The target was archaeal elongation factor 1-beta: MATVGVIIQVVPGSPDADFDKISEECSKLIKAFAETERVDVKLEPMAFGLKAIKLLFLMEEEKGDLEPLEEQLKKVEGVQNAETIDVRRTIG

The starting antibody Fv, with its heavy chain (HC) and light chain (LC) each numbered sequentially: VH: EVQLVESGGGLVQPGGSLRLSCAASGFGSYFEVMHWVRQAPGKGLEWVASILVKFETTYYADSVKGRFTISADTSKNTAYLQMNSLRAEDTAVYYCARSEEGDGGYFHYWGQGTLVTVSS VL: DIQMTQSPSSLSASVGDRVTITCRASQSISNYLAWYQQKPGKAPKLLIYSASTLQSGVPSRFSGSRSGTDFTLTISSLQPEDFATYYCQQAYSKPLTFGQGTKVEIK

The two are predicted to dock like this:
Amino acid sequence: MATVGVIIQVVPGSPDADFDKISEECSKLIKAFAETERVDVKLEPMAFGLKAIKLLFLMEEEKGDLEPLEEQLKKVEGVQNAETIDVRRTIG
Amino acid sequence: EVQLVESGGGLVQPGGSLRLSCAASGFGSYFEVMHWVRQAPGKGLEWVASILVKFETTYYADSVKGRFTISADTSKNTAYLQMNSLRAEDTAVYYCARSEEGDGGYFHYWGQGTLVTVSS
Amino acid sequence: DIQMTQSPSSLSASVGDRVTITCRASQSISNYLAWYQQKPGKAPKLLIYSASTLQSGVPSRFSGSRSGTDFTLTISSLQPEDFATYYCQQAYSKPLTFGQGTKVEIK
């Protein structure tokens, strides 16, 4: 099975959110789900002073559906939304 | 626009080492994959190694695992293949190759190749 | 490991002929199959990926198709510049593997 690259976008509910804490907690959940030790984090401006948190990671294709992970991320304190915005096959 | 240039090939004795370089025209996507593929004289193509450049995750063919190390330096837009404990059967033209974003198992772009000869 | 078996190993054809090369995978690989052309002394060049998608800049006389684990490269009207060796390659799983090659010679 292939290794896939995944980007999940997490949107905090407030511009005053603790982005570092949210990123740390989301990364921990992703590491457990994808069985990976590396999650890269990018902050990107949105409208109204909000920033999106993009979480980039690799996982094996057989881990399957990302919906359970998205639901876990939505439960993290300060998160308004979590959505997979990119899934790409890398090496087979 | 996409250019790959290999260097570092040559003649080496069995047990020796060489480092191959592949100068690229820049690493673009976060999931970019670079590869080394080799071809023994008069033979077919053999995949050697791959790297997810930004993540530094590596994969190797069994025939080279433990002896070869693929790496990349994003500040220099260069991928490397460190070849140790070389054997006669490693004699080949070594190509670097690059995949398009989202299609990391295909070899969309190839360098010209560099010859490695392992001989007493 | 997934073995890719090409046939024929070589063929001779005239300019204008329709040429067909086949590749069989030892297991299902979905449509994760590429075809490459290699001329003597040159690097391979990607012709087709995803079994049937033509790479940018490749002439439309080249086409690919899939039936189960059997894959076909077709050159609809052979040109003198098509003298080369052709390889298939599966991209389904590591290790990435190639067929043995098919040498196409112009009569």

All structures were computed, and every effect described here rests on how a predicted interface scored, not on a measurement.

The first candidate carried HC L52I and scored above the starting design. Leucine and isoleucine both packed against target L58 and T90, so the contacts did not explain the gain. Isoleucine branches closer to the backbone and may simply have fitted this patch more snugly. The candidate became the reference, the design on which further replacements were made and against which they were judged.

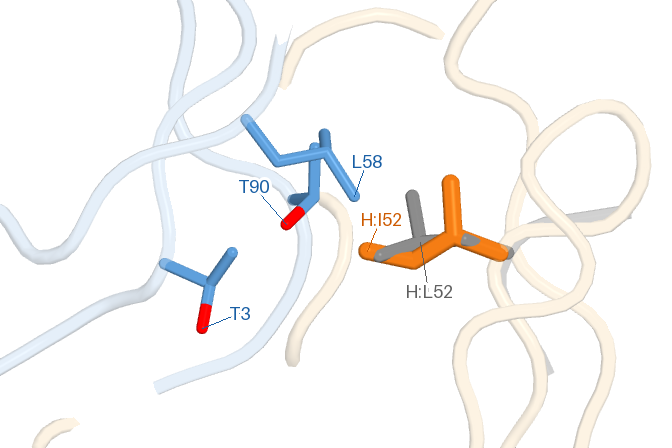
HC L52I beside target T3, L58 and T90, with the old side chain in gray, the new one in orange and the target's residues in blue. Only one of the repeated predictions is pictured each time, with dashes for its possible hydrogen bonds; the discussion ignores those that don't recur across predictions.

With HC Y30G/G104T and LC S93N, predicted binding was much weaker. HC Y30 had hydrogen-bonded to target D40 and lain against D40, K42 and L56; glycine kept none of this. HC T104 still reached the target backbone, but the backbone-to-backbone hydrogen bonds from HC 104 and 105 to target T90 were gone, as was the packing of HC V33 on T90 and HC E101 on R88. LC 93 stayed peripheral. Either HC replacement could have accounted for the loss.

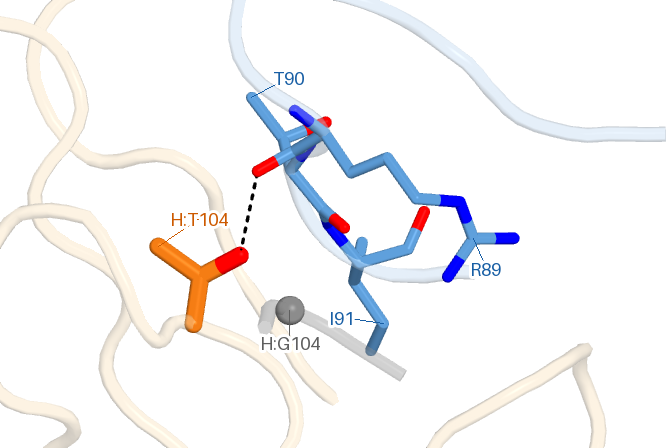
HC G104T with target R89, T90 and I91.

HC F55M together with LC K94W was predicted to destabilize the complex greatly. Methionine preserved most of the contacts of HC F55 but no longer covered target L56. LC K94 had hydrogen-bonded to target T3 and to the backbone of the terminal G92, whereas tryptophan only packed on I91. HC Y59 also let go of target T3 and I91. Losing the polar hold on the target's chain end was a plausible cause, though it could not be separated from losing the HC 55 ring.

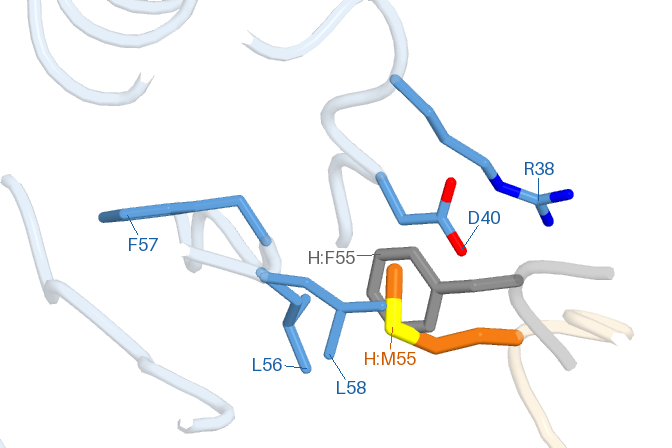
HC F55M with target R38, D40, L56, F57 and L58.

The HC F31L/T57W candidate scored far below the reference. In CDR-H1, F31 had spread across target G5, V6, I7, L56, L58, R88 and T90, and the smaller leucine reached only G5, R88 and T90. Tryptophan at HC 57 added target T3, M59 and E60 to the existing contact with L58, but HC V33 and I52 both lost T90. The new contacts at the edge apparently did not make up for thinner packing in the center, and the bulky tryptophan may itself have disturbed the fit.

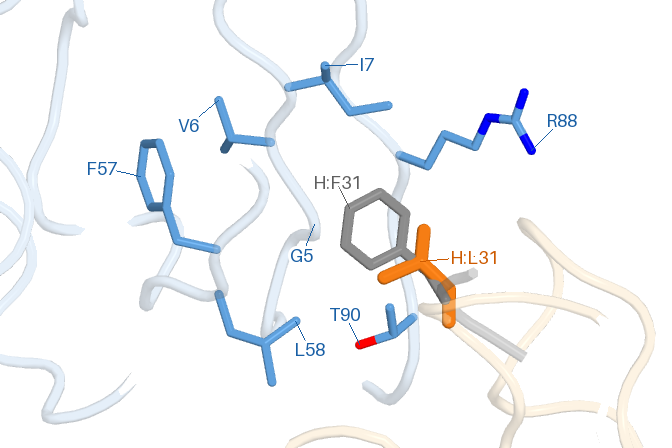
HC F31L with target G5, V6, I7, L58, R88 and T90.

LC Y92Q left predicted binding essentially unchanged. This CDR-L3 position hydrogen-bonded to target R89 through its backbone, which glutamine did as well as tyrosine. The ring therefore seemed dispensable, but with nothing gained the reference kept it.

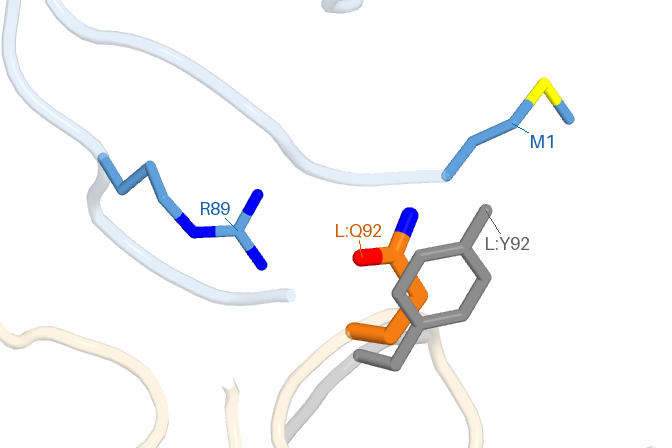
LC Y92Q with target M1 and R89.

HC I52L/E56D was inferior by the score. Leucine at HC 52 again touched target L58 and T90, and either acid at HC 56 merely grazed target R38. The contacts offered no explanation, but undoing the earlier isoleucine gain was the likeliest source of the drop.

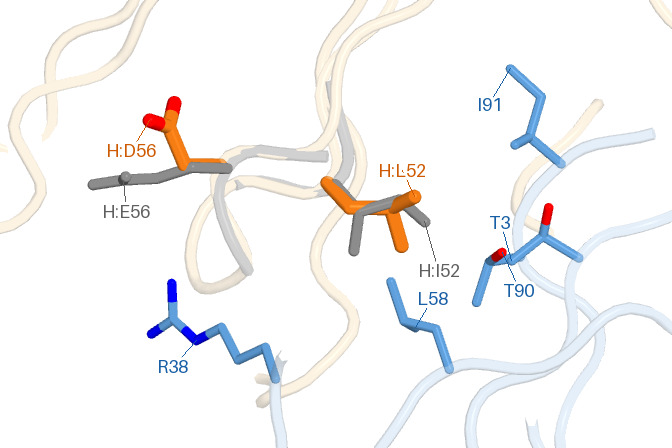
HC I52L/E56D with target T3, R38, L58, T90 and I91.

Predicted binding was weaker with HC S50A/F55L. HC 50 made only marginal contact with target I91 as either residue. At HC 55, leucine retained the backbone hydrogen bond to target R38 and the packing on L58, and it picked up D40, but it no longer lay against R38, L56 or F57. Both leucine and methionine had thus missed target L56, which suggested that this stretch of strand suited a broad aromatic ring, although neither was tested alone.

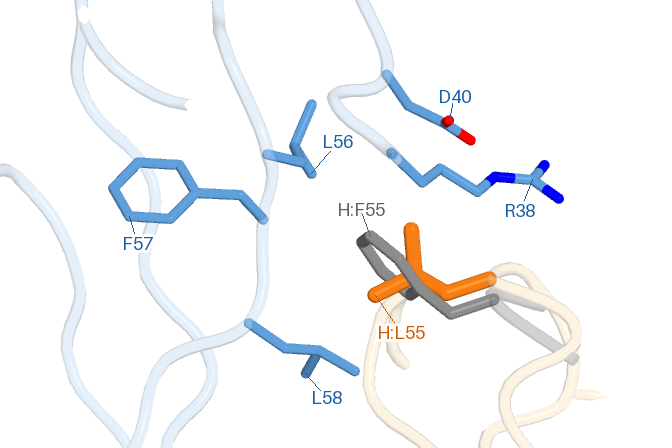
HC F55L with target R38, D40, L56, F57 and L58.

A candidate combining HC T57K with LC S93T was superior by the score. Lysine packed on target L58 as threonine had, something the long aliphatic part of its side chain allows. LC T93 formed a hydrogen bond to the backbone of target M1, which serine had only brushed, while LC K94 lost its bond to target T3. The new bond may have helped, but the gain belonged to the pair, and both replacements entered the reference.

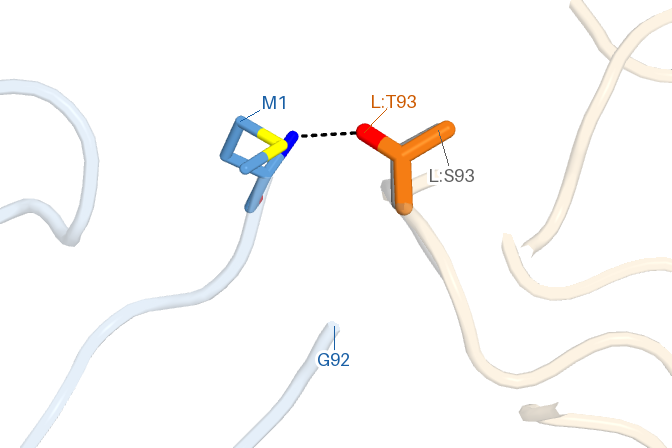
LC S93T with target M1 and G92.

HC F31L/Y59S/G104Y scored far below this new reference. Leucine at HC 31 was left in faint contact with target G5, L58 and T90. Serine at HC 59 was too short to reproduce the tyrosine's hydrogen bond to target T3 or its packing on I91, and HC Y104 traded a backbone pairing with target T90 for packing against it. Target D40 switched from HC Y30 to a salt bridge with HC K54. With three parts of the interface altered at once, no single replacement could be blamed.

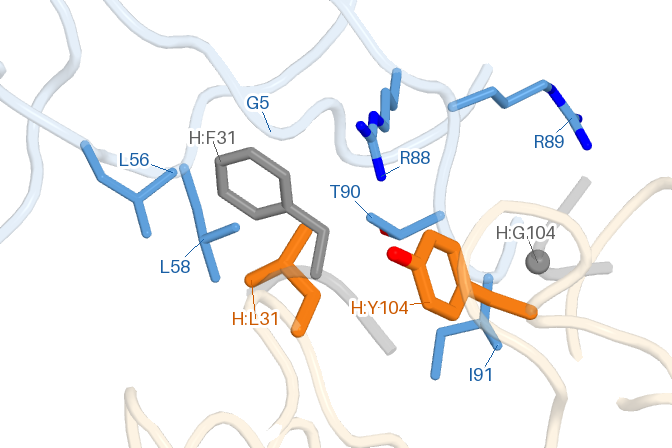
HC F31L/G104Y with target G5, L56, L58, R88, T90 and I91.

On its own, HC K54R scored level with the reference. Arginine kept the backbone hydrogen bond to target R38 and added a salt bridge to D40, but it also brought positive charge near target K42. HC Y30 meanwhile lost its hydrogen bond and packing with target D40 and touched I7. D40 seemed to have exchanged one partner for another with no net benefit, and the replacement was not retained.

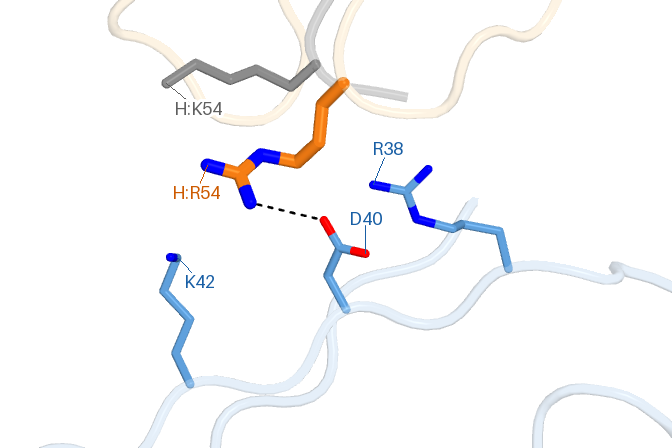
HC K54R with target R38, D40 and K42.

HC Y30D/K54R with LC S30N was predicted to stabilize the complex. HC D30 gave up the tyrosine's contacts with target D40, formed a salt bridge with K42 and still packed on L56. HC R54 bridged to target D40 and packed against D40 and L56. LC 30 had no lasting contact before or after.

Since arginine alone had made no difference, a reasonable inference was that the two HC charges worked together: each faced an opposite charge on the target, and the aspartate could offset the closeness of HC R54 to target K42. Neither HC Y30D nor LC S30N was tested singly, however. All three replacements were carried into the reference.

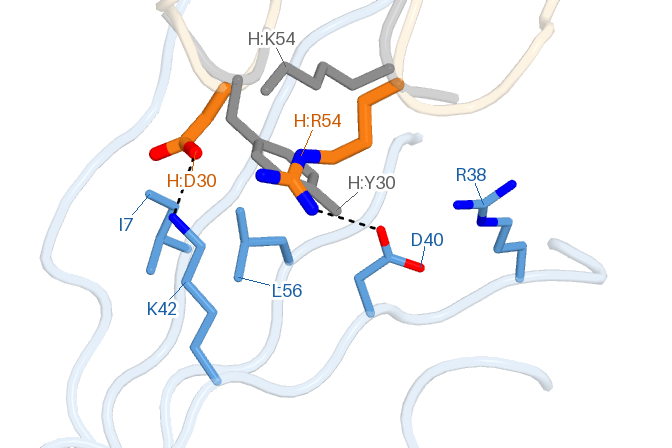
HC Y30D/K54R with target I7, R38, D40, K42 and L56.

For HC I52L/G105N, predicted binding was weaker. HC I52 had by now been touching target T3, L58 and T90, and leucine reached only L58. HC N105 hydrogen-bonded to the backbone of target T90 and packed on I91, but lacked the glycine's backbone-to-backbone pairing. HC F31 and V33 also lost target T90, while V33 and S50 gained I91. The result agreed with the earlier preference for isoleucine, though the asparagine may have shared the cost.

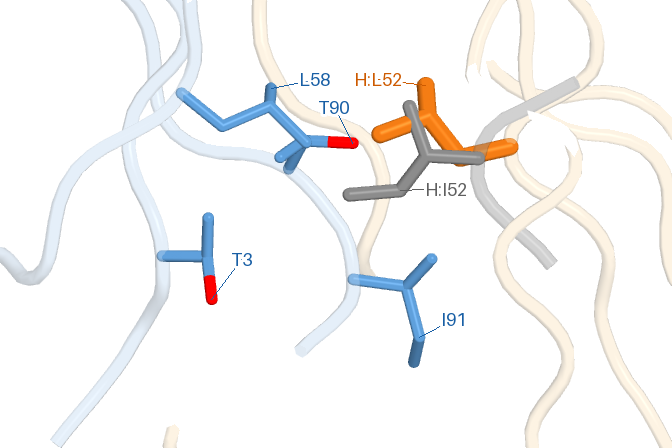
HC I52L with target T3, L58, T90 and I91.

LC Y32H made no appreciable difference to the score. Histidine packed on target R89 just as tyrosine had, so a smaller flat ring appeared sufficient in CDR-L1. The reference stayed as it was.

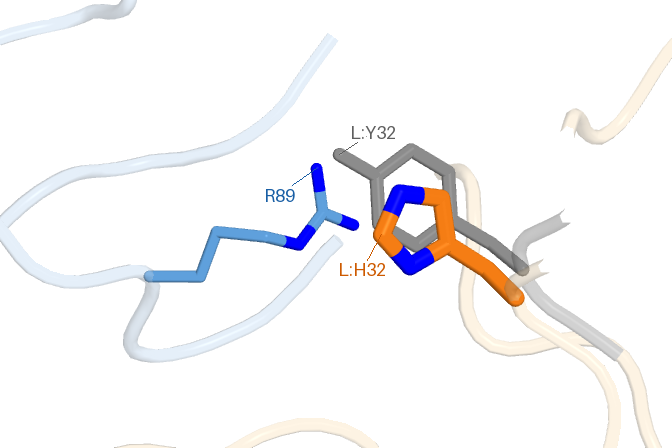
LC Y32H with target R89.

HC F31I/G105T was markedly inferior by the score. Isoleucine at HC 31 held only target G5 and I7, losing V6, L58 and T90. HC T105 hydrogen-bonded to the target backbone at T90 and G92 and packed on I91, yet neither HC 104 nor 105 still paired its own backbone with T90, and LC K94 lost target I91. Reduced coverage by HC 31 and a shifted CDR-H3 were both plausible causes. Target G5 has no side chain, and the flat surface it leaves probably suited a ring better than a branched residue.

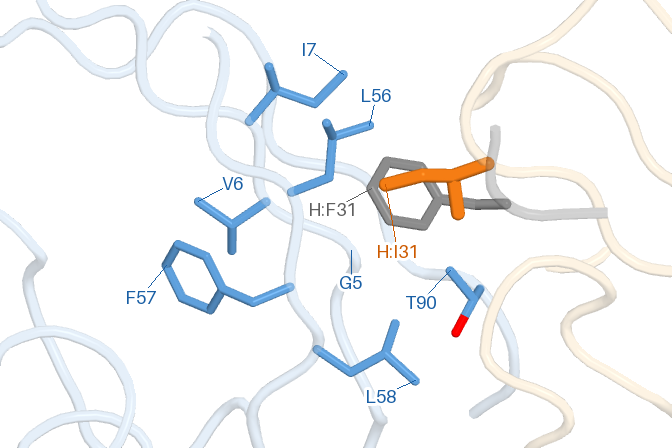
HC F31I with target G5, V6, I7, L58 and T90.

Predicted binding held steady with HC D30E and LC A91L. Glutamate preserved the salt bridge to target K42 and the packing on L56, suggesting that charge mattered more than length. LC 91 bonded to target R89 through its backbone with either side chain. HC R54 no longer packed on target D40 and HC G104 lost its backbone bond to T90, so that bond did not appear essential by itself. Neither replacement was adopted.

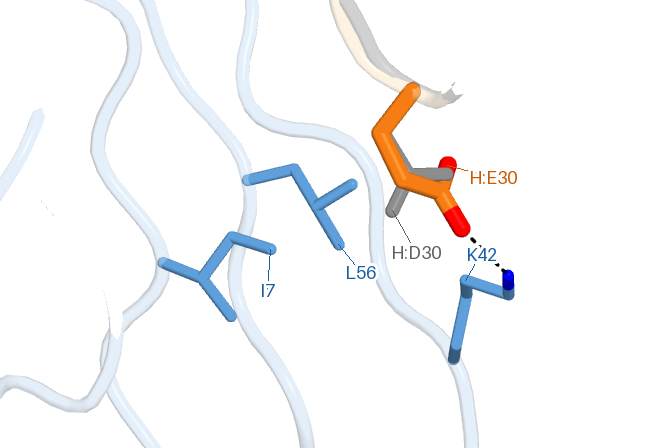
HC D30E with target I7, K42 and L56.

Pairing HC K57G with LC Y32H made predicted binding much weaker. The histidine again packed on target R89 and had been neutral alone on this same reference, which pointed to the glycine. HC 57 lost its contact with target L58, while HC I52 lost T3 and HC R54 lost L56. Removing the side chain may have both uncovered target L58 and loosened CDR-H2.

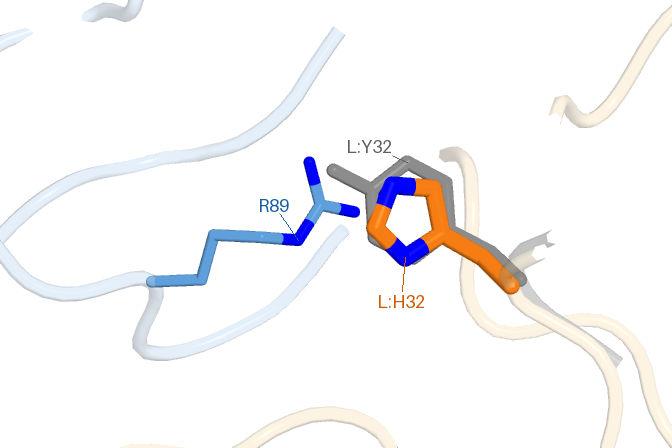
LC Y32H with target R89.

The best design overall carried HC Y30D/L52I/K54R/T57K and LC S30N/S93T. It scored far above the starting design, and its interface was predicted with confidence: VH: EVQLVESGGGLVQPGGSLRLSCAASGFGSDFEVMHWVRQAPGKGLEWVASIIVRFEKTYYADSVKGRFTISADTSKNTAYLQMNSLRAEDTAVYYCARSEEGDGGYFHYWGQGTLVTVSS VL: DIQMTQSPSSLSASVGDRVTITCRASQSINNYLAWYQQKPGKAPKLLIYSASTLQSGVPSRFSGSRSGTDFTLTISSLQPEDFATYYCQQAYTKPLTFGQGTKVEIK

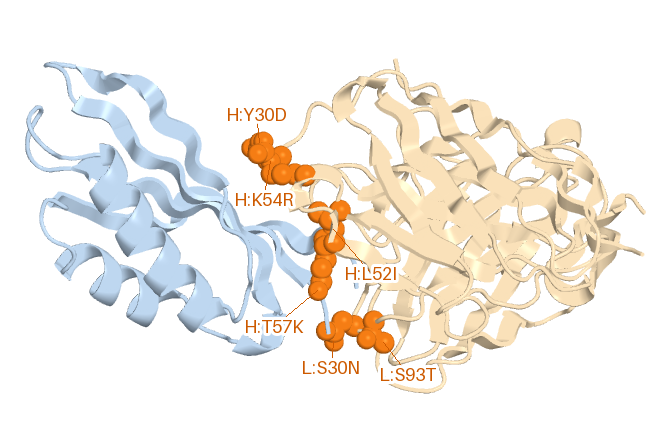
The whole final complex, with the target in pale blue, the binder in pale orange and the side chains that differ from the start as orange spheres.

The predictions favored broad hydrophobic cover of the target's strands: phenylalanine at HC 31 over G5, V6, I7 and L58, phenylalanine at HC 55 along R38 and L56 to L58, isoleucine at HC 52 against L58 and T90, and a side chain at HC 57, best seen with lysine, that reached L58. Beside this patch they favored matched charges, with an acid at HC 30 facing target K42 and arginine at HC 54 facing target D40. HC E101 supplied another salt bridge, to target R88, but was never varied.

At the target's chain ends, the best design used glycines at HC 104 and 105 to pair with the T90 backbone, HC Y59 to hold T3 and I91, LC T93 to bond to M1, and LC K94 to hold I91 and G92. LC 91 and 92, which bonded through their backbones, tolerated other side chains, and LC 32 accepted a smaller ring.

The predictions argued most directly against glycine at HC 57 and leucine at HC 52. They also disfavored aliphatic substitutes for either phenylalanine, side chains on the two CDR-H3 glycines, glycine at HC 30, serine at HC 59 and tryptophan at LC 94, although each of these was seen only alongside other replacements.